A tyrosine in a loop, with small alanines, acidic side chains and a hydrophobic patch nearby, is the landmark of this site on the target, a HicB family antitoxin from a type II toxin-antitoxin system. The binder is an 87-residue helical minibinder. Every complex described here is a computed model, and every binding outcome is a prediction rather than a measurement.

Target sequence: MERIIMNICASSDSFAAYSESCEGIYAAGDTVEECKKDVETAIDLIKKNLPEEQWPEQIKKDYVLVWRYDVQSLLYYYGNMLSLSGLERLTGIHQKQLWAYMHGRSKPRVQQKERIEKALHGFAAELSELSLV

Starting binder: RIFLKPLLRALRRFFKKPGNPEISAKRRQKAFEELKKSIEDLKKEDDLSESEEKFADKMAKDLEFFSKFENEYPDKFIDKIESLAEQ

Backbone model:
Amino acid sequence: MERIIMNICASSDSFAAYSESCEGIYAAGDTVEECKKDVETAIDLIKKNLPEEQWPEQIKKDYVLVWRYDVQSLLYYYGNMLSLSGLERLTGIHQKQLWAYMHGRSKPRVQQKERIEKALHGFAAELSELSLV
Amino acid sequence: RIFLKPLLRALRRFFKKPGNPEISAKRRQKAFEELKKSIEDLKKEDDLSESEEKFADKMAKDLEFFSKFENEYPDKFIDKIESLAEQ
Repeated sequence: MERIIMNICASSDSFAAYSESCEGIYAAGDTVEECKKDVETAIDLIKKNLPEEQWPEQIKKDYVLVWRYDVQSLLYYYGNMLSLSGLERLTGIHQKQLWAYMHGRSKPRVQQKERIEKALHGFAAELSELSLV
Repeated sequence: RIFLKPLLRALRRFFKKPGNPEISAKRRQKAFEELKKSIEDLKKEDDLSESEEKFADKMAKDLEFFSKFENEYPDKFIDKIESLAEQ
């Protein structure tokens, strides 16, 4: 089964996807979920508008999408949304270090990535418990 | 800034099937030039993040792939239009 690696990244207010392993697939969305769904639309556009002999080889076969997340751009997006102090409170990582991660001055190691991910997942779970009505 | 959405719209216009087969090749060629310009304009922005630069660089690299069909549309679309016109 062919593996198509999709890179999810963020801009200032939206998400985008592209592949370094496959030509021609570009997607965007207001959420990660919408962006992922838009990848399927992008592949369908290629298939509908080109004869099969001109498709990228990876989509001529059965394939699976493998999602990879650009940590720097995601931290930039969420750091701007939550503020550096908010992101520090959630993760326990000092603001200067978070700023360095957001701007590509330093790359978090696996343990720091896991720490950030766990903190963000915990925050999402807390928000899911809230009722405003 | 929503740089990527306008660029994505330009790319989708490039892939859009023509409504009139007589102008299909010229429409796709024009859309290709618009796409090329949109990528160039994006790369000129001073405030691009590393991720936005990588996205733009990948699209610029994929221009060769897009050029393979800048003047082509699927034969099935043309055949369908001709079939409807004969009814």

The binder meets the target mainly through its first and third helices. Each candidate applies swaps to the running best, initially the starting binder.

## Candidate 1: E50R, D62R, F69Y, E72M

Binder D62 hydrogen-bonds to target Y26 and the G24 backbone, close to acidic E23. Binder F69 rests on target L50, E72 hydrogen-bonds to target Q54, and E50 has no steady partner. The likely effect of these swaps is that binding gets much weaker. No reliable pose emerges. Arginine might seem suited to target E23, but losing the aspartate's hydrogen bonds may outweigh any attraction.

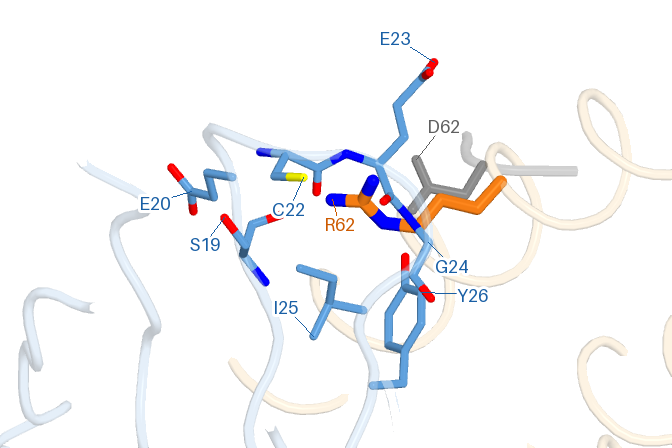
D62R near target E23, G24 and Y26, with the variant laid onto the earlier pose, the old side chain gray, the new one orange and target residues blue. Dashes in these pictures mark polar contacts in a single prediction; some don't hold up in repeat predictions, and the text doesn't count them.

## Candidate 2: R28K, E52D

Binder R28, in helix 2, grazes target N49 and L50, while E52, in helix 3, lies against target S11. The predicted effect on binding is a probable impairment. The binder's placement becomes uncertain. Both swaps preserve charge, which suggests that reach or shape matters at one or both positions.

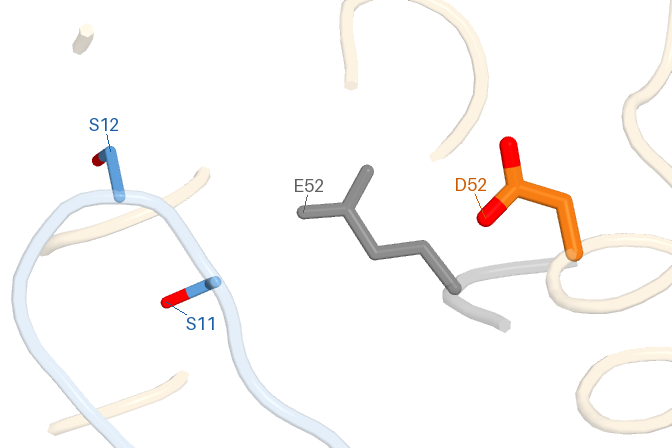
E52D beside target S11 and S12.

## Candidate 3: K5A, L11R, K58F, E72A

Binder K5 forms a salt bridge with target D30, L11 touches target Y26, and E72 bonds to target Q54. Binder K58 hydrogen-bonds to the backbone of target S19 and C22. Predicted affinity is compromised, and the model settles on no clear pose. Phenylalanine cannot donate lysine's side-chain hydrogen bonds, one of several plausible costs.

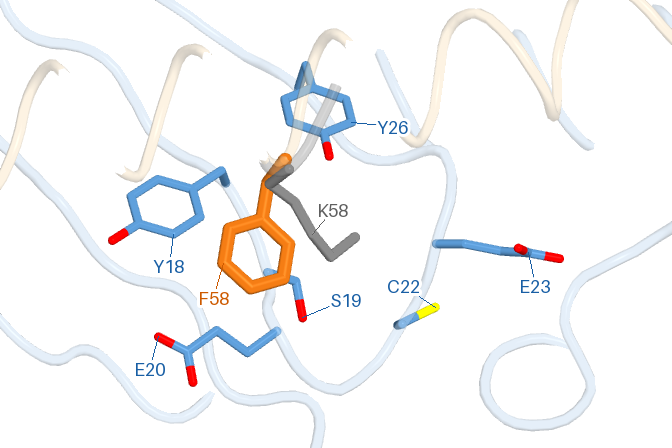
K58F among target Y18, S19, E20, C22 and Y26.

## Candidate 4: K5E, L11I, F65S, F66R

Binder K5 pairs with target D30, and L11 touches target Y26. Binder F65 and F66 together cover target E23, G24, Y26 and P56. In this variant, the modelled bond with the target is far weaker than in the running best. No dependable pose is available, but repulsion from target D30 and loss of aromatic packing are reasonable suspects.

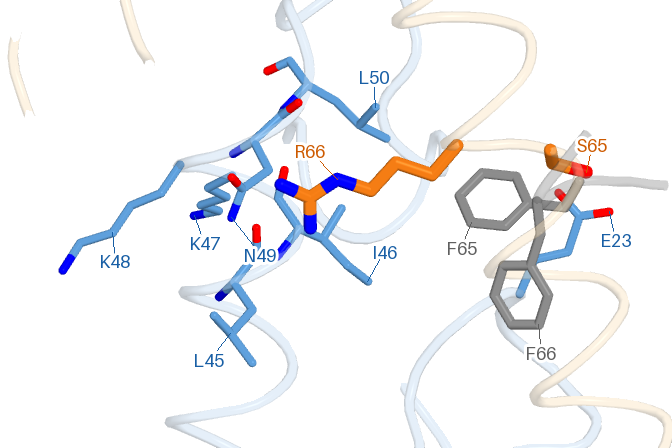
F66R and F65S, with the variant laid onto the earlier pose and target E23 and L45 through L50 drawn.

## Candidate 5: P18L, K54R

Binder P18, in helix 1, has no lasting contact, and K54, in helix 3, only brushes target Y18. According to the prediction, the pair makes the binder better at holding the target. L18 now meets target L50, and R54 forms a salt bridge with target E20. Either the hydrophobic contact or the charge pair could explain the gain. Both swaps carry forward into the running best.

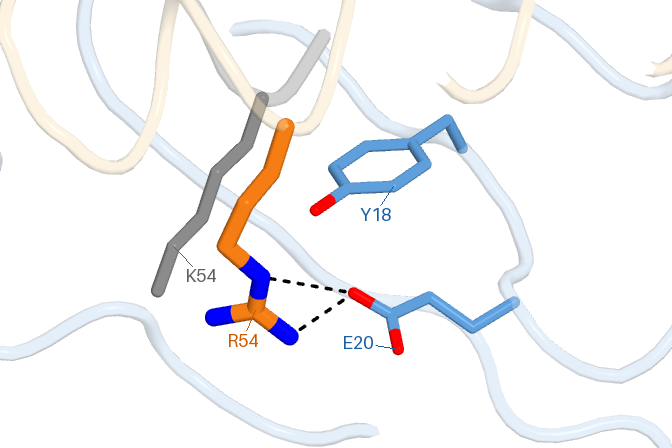
K54R beside target Y18 and E20.

## Candidate 6: R54F, F65A

Binder R54 pairs with target E20, and F65 leans on target E23 and P56. Binding is expected to get weaker. F54 lies against target Y18 and E20 without a salt bridge, while A65 only skims target Q54. The lost charge pair and the missing ring at binder position 65 may both contribute.

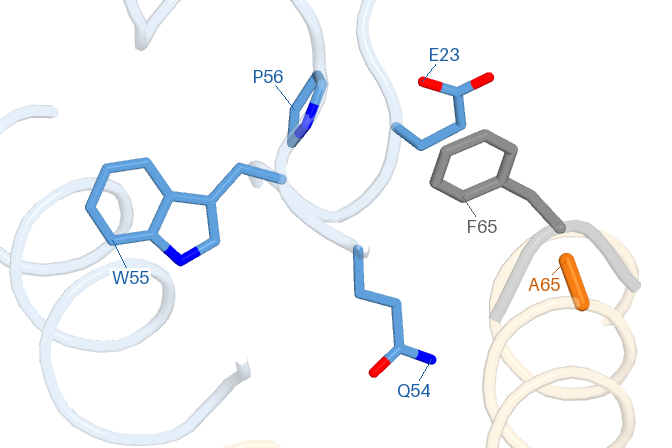
F65A near target E23, Q54, W55 and P56.

## Candidate 7: F65N, F66H

In the running best, both binder phenylalanines touch target E23 and P56, and F66 also reaches target G24 and L50. The computed result is a probable large impairment, with no trustworthy pose. Because only these neighbors change, this stretch of helix 3 seems to need hydrophobic side chains, though their shares cannot be separated.

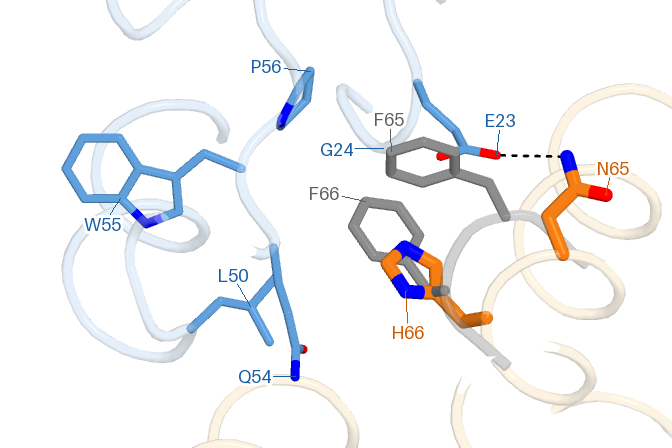
F66H and F65N near target E23, G24, L50 and P56.

## Candidate 8: L4R, R54H, K58V, F69S

Binder L4 contacts target S11 and D13, R54 pairs with target E20, K58 bonds to the target backbone at S19 and C22, and F69 touches target Q54. Computed affinity falls. The pose shifts, leaving R4 and S69 without steady partners. H54 hydrogen-bonds to target Y18 and E20, and V58 touches the same pair but loses the backbone bonds. The new contacts apparently fail to cover the losses.

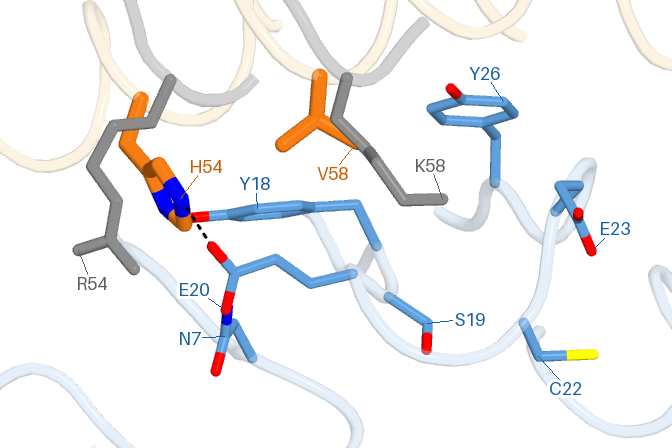
K58V and R54H near target Y18, S19, E20, C22 and Y26.

## Candidate 9: K5V, K16I

In helix 1, binder K5 contacts target D13 and S14 and pairs with target D30, while K16 rests on target L45. This variant's predicted bond is weaker than that of the running best. I16 retains the contact with target L45, but V5 hardly reaches target S11 and S14. Losing the salt bridge is a likely cause.

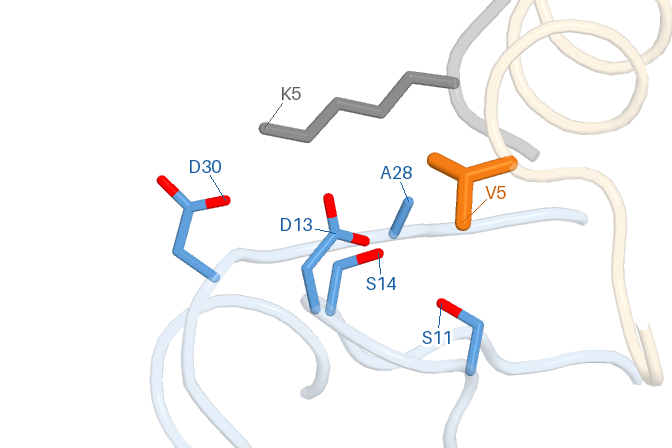
K5V among target S11, D13, S14 and D30.

## Candidate 10: L8V, K16E

Binder L8 sits on target Y26, A27 and A28, and K16 on target L45. The prediction makes this binder far better at holding the target. Both new residues keep the same partners. Nearby, binder L4 gains target A16, K5 gains target A28, and R12 adds a hydrogen bond to the target D38 backbone. The smaller valine may let helix 1 settle closer, although the charge reversal could also contribute. Both swaps join the running best.

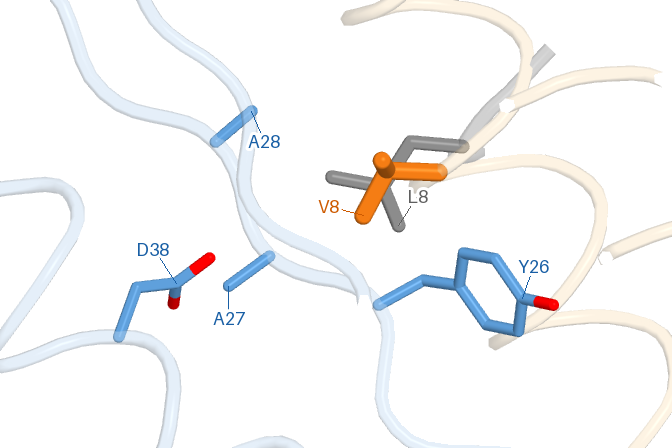
L8V near target Y26, A27, A28 and D38.

## Candidate 11: F55I, K76W

Binder F55 spans target A16, Y18 and Y26, and K76, in helix 4, touches target E53. The expected effect is much weaker binding. I55 retains only target Y18, and W76 lies on target P51. Isoleucine probably cannot fill the space that a flat ring occupies between the tyrosines.

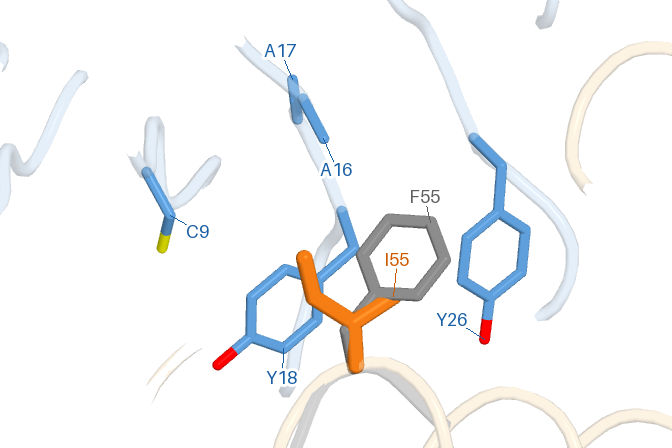
F55I among target A16, Y18 and Y26.

## Candidate 12: F15M, K58R

Binder F15 covers target G24, I46 and L50, while K58 bonds to the target backbone at S19 and C22. The model indicates a probable severe impairment. M15 loses target G24, and R58 trades the bond to target C22 for one to the E20 backbone. Lysine's compact tip may fit these backbone oxygens better, and losing the ring may also matter.

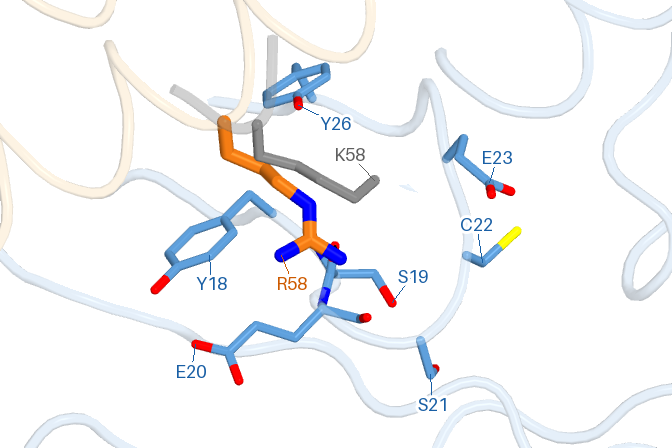
K58R beside target Y18, S19, E20, C22 and Y26.

## Candidate 13: F3I, L18Y, F55Q, K76F

Binder F3 touches target S12 and D13, L18 touches target L50, and K76 touches target E53. Binder F55 lies across target A16, Y18 and Y26. Predicted affinity is heavily compromised. In a shifted pose, I3 and Y18 disengage, Q55 contacts target C9 and Y18, and F76 finds the patch around target I46. Binder positions 8 and 55 both lose target Y26, which plausibly outweighs that new packing.

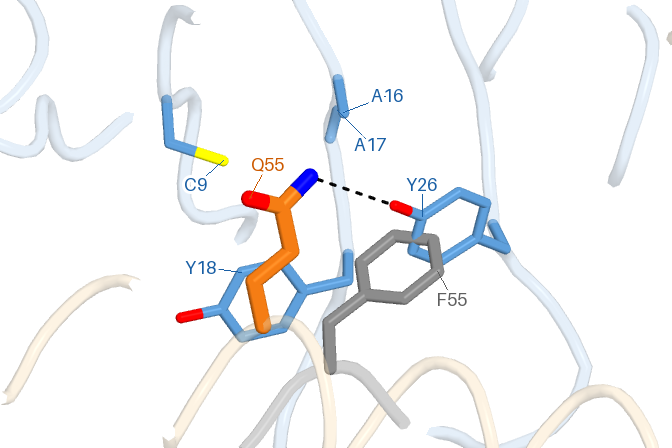
F55Q among target C9, A16, Y18 and Y26.

## Candidate 14: V8L, E16A

Binder V8 rests on target Y26, A27 and A28, and E16 on target L45. Here the computed bond is far weaker than in the running best. L8 misses target A27, and A16 has no steady contact. This again fits a preference for valine at binder position 8, but position 16 changes too, so neither is isolated.

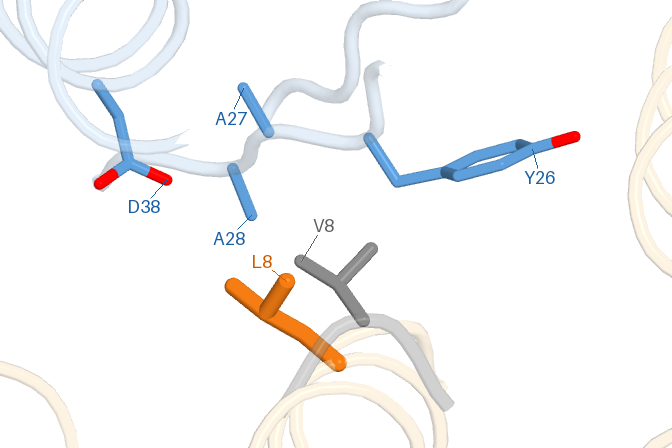
V8L near target Y26, A27, A28 and D38.

## Candidate 15: L18G, F69Y

Binder L18 meets target L50, and F69 covers target P51, E53 and Q54. By the prediction, the binder becomes much worse at holding the target. G18 loses contact, and Y69 keeps only target Q54. Thinner hydrophobic packing is the likely cost, and glycine may also loosen helix 1.

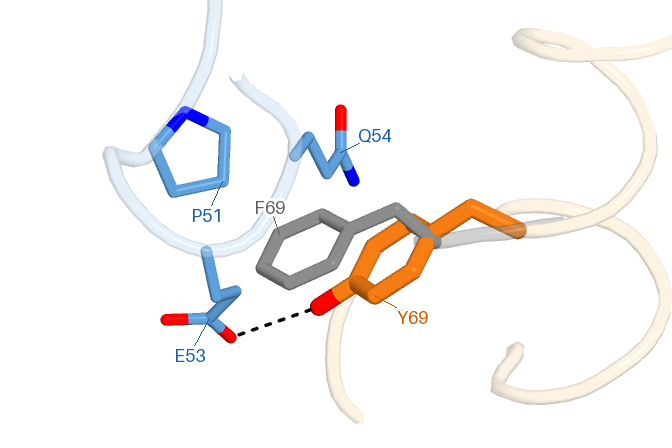
F69Y beside target P51, E53 and Q54.

## Candidate 16: S51L, K80M

Binder S51, in helix 3, touches target C9, and K80, in helix 4, touches target P51. Binding is predicted to weaken. The new leucine stays on target C9, but M80 disengages and binder F69 loses target P51 and E53. The cost may therefore lie around the target proline, though crowding by leucine remains possible.

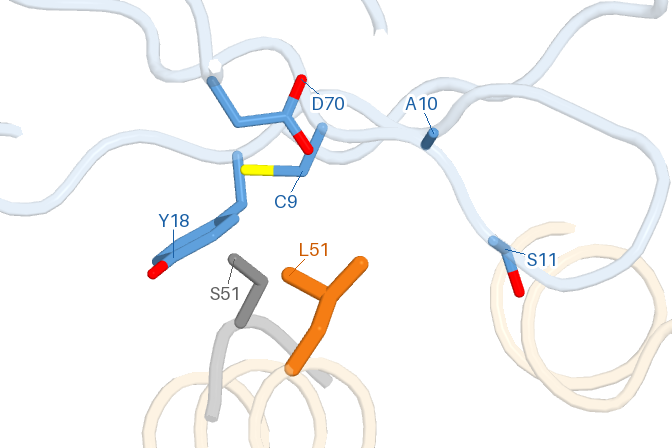
S51L near target C9, S11, Y18 and D70.

## Candidate 17: E52Q, R54K

Binder E52 hydrogen-bonds to target S11, while R54 by now only grazes target Y18 and E20. The prediction is a probable wash. Q52 bonds to the target A10 backbone instead, and K54 brushes target Y18. One hydrogen bond seems to replace another, and the arginine has no salt bridge left to lose. Neither swap is kept.

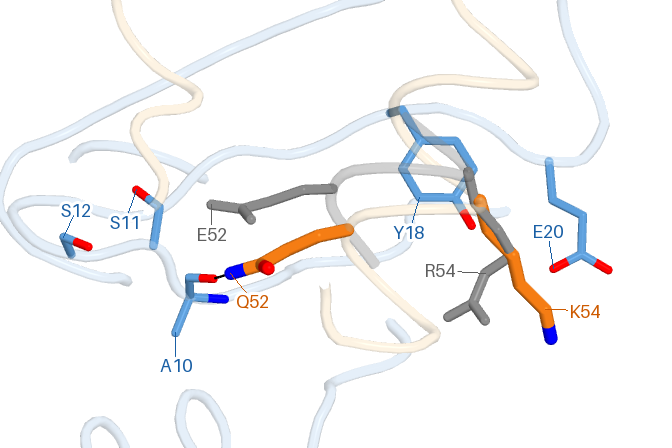
E52Q and R54K near target A10, S11, Y18 and E20.

## Candidate 18: K68R, F69L, E72F, F77L

Binder F69 lies on target P51, E53 and Q54, whereas binder K68, E72 and F77 lack steady partners. Predicted affinity is improved. L69 meets target L50 and Q54, and F72 reaches from its loop to target P51 and Q54. R68 makes only glancing contact and L77 no steady one. Sharing the patch between two hydrophobic side chains may explain the gain, though no swap is tested alone. All four are kept.

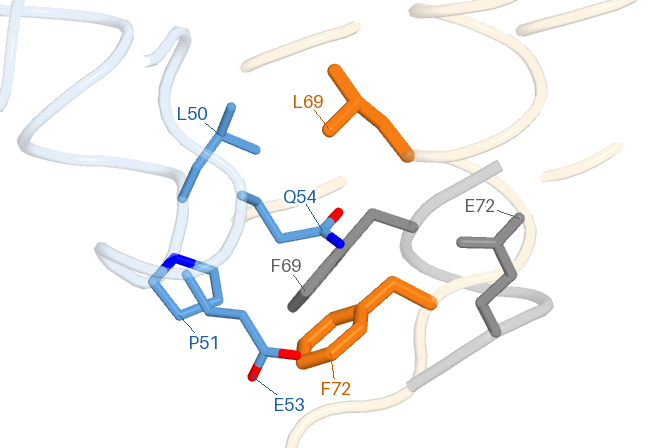
F69L and E72F near target L50, P51, E53 and Q54, with the old binder laid onto the new pose.

## What the target wants

Candidate 18 is the overall best, carrying L8V, K16E, P18L, K54R, K68R, F69L, E72F and F77L. Its interface is modelled with confidence, and its predicted binding is far better than the starting binder's.

Final binder: RIFLKPLVRALRRFFEKLGNPEISAKRRQKAFEELKKSIEDLKKEDDLSESEERFADKMAKDLEFFSRLENFYPDKLIDKIESLAEQ

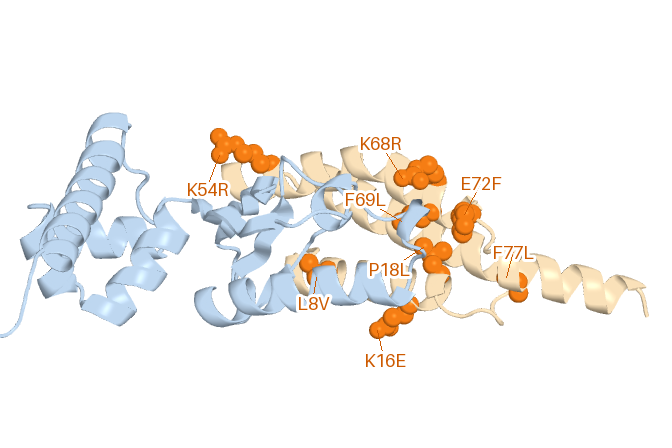
The final complex, with the target pale blue, the binder pale orange and side chains that differ from the start as orange spheres.

The predictions favor a binder that surrounds target Y26, although grouped swaps make each preference an inference. On helix 3, that means aromatic F55 between the target tyrosines, with K58 and D62 hydrogen-bonding to the target backbone. On helix 1, they favor compact V8 together with E16, and positive K5 facing target D30. Binder R12, never varied, pairs with target D38.

They also favor hydrophobic side chains at binder positions 15, 18, 69 and 72, against the patch around target I46, L50 and P51, with phenylalanines retained at binder positions 65 and 66. Binder positions 52 and 54 appear to tolerate some similar polar residues. The predictions disfavor removing the ring at 55, replacing the lysines at 5 or 58, reversing the charge at 62, and making 65 and 66 polar.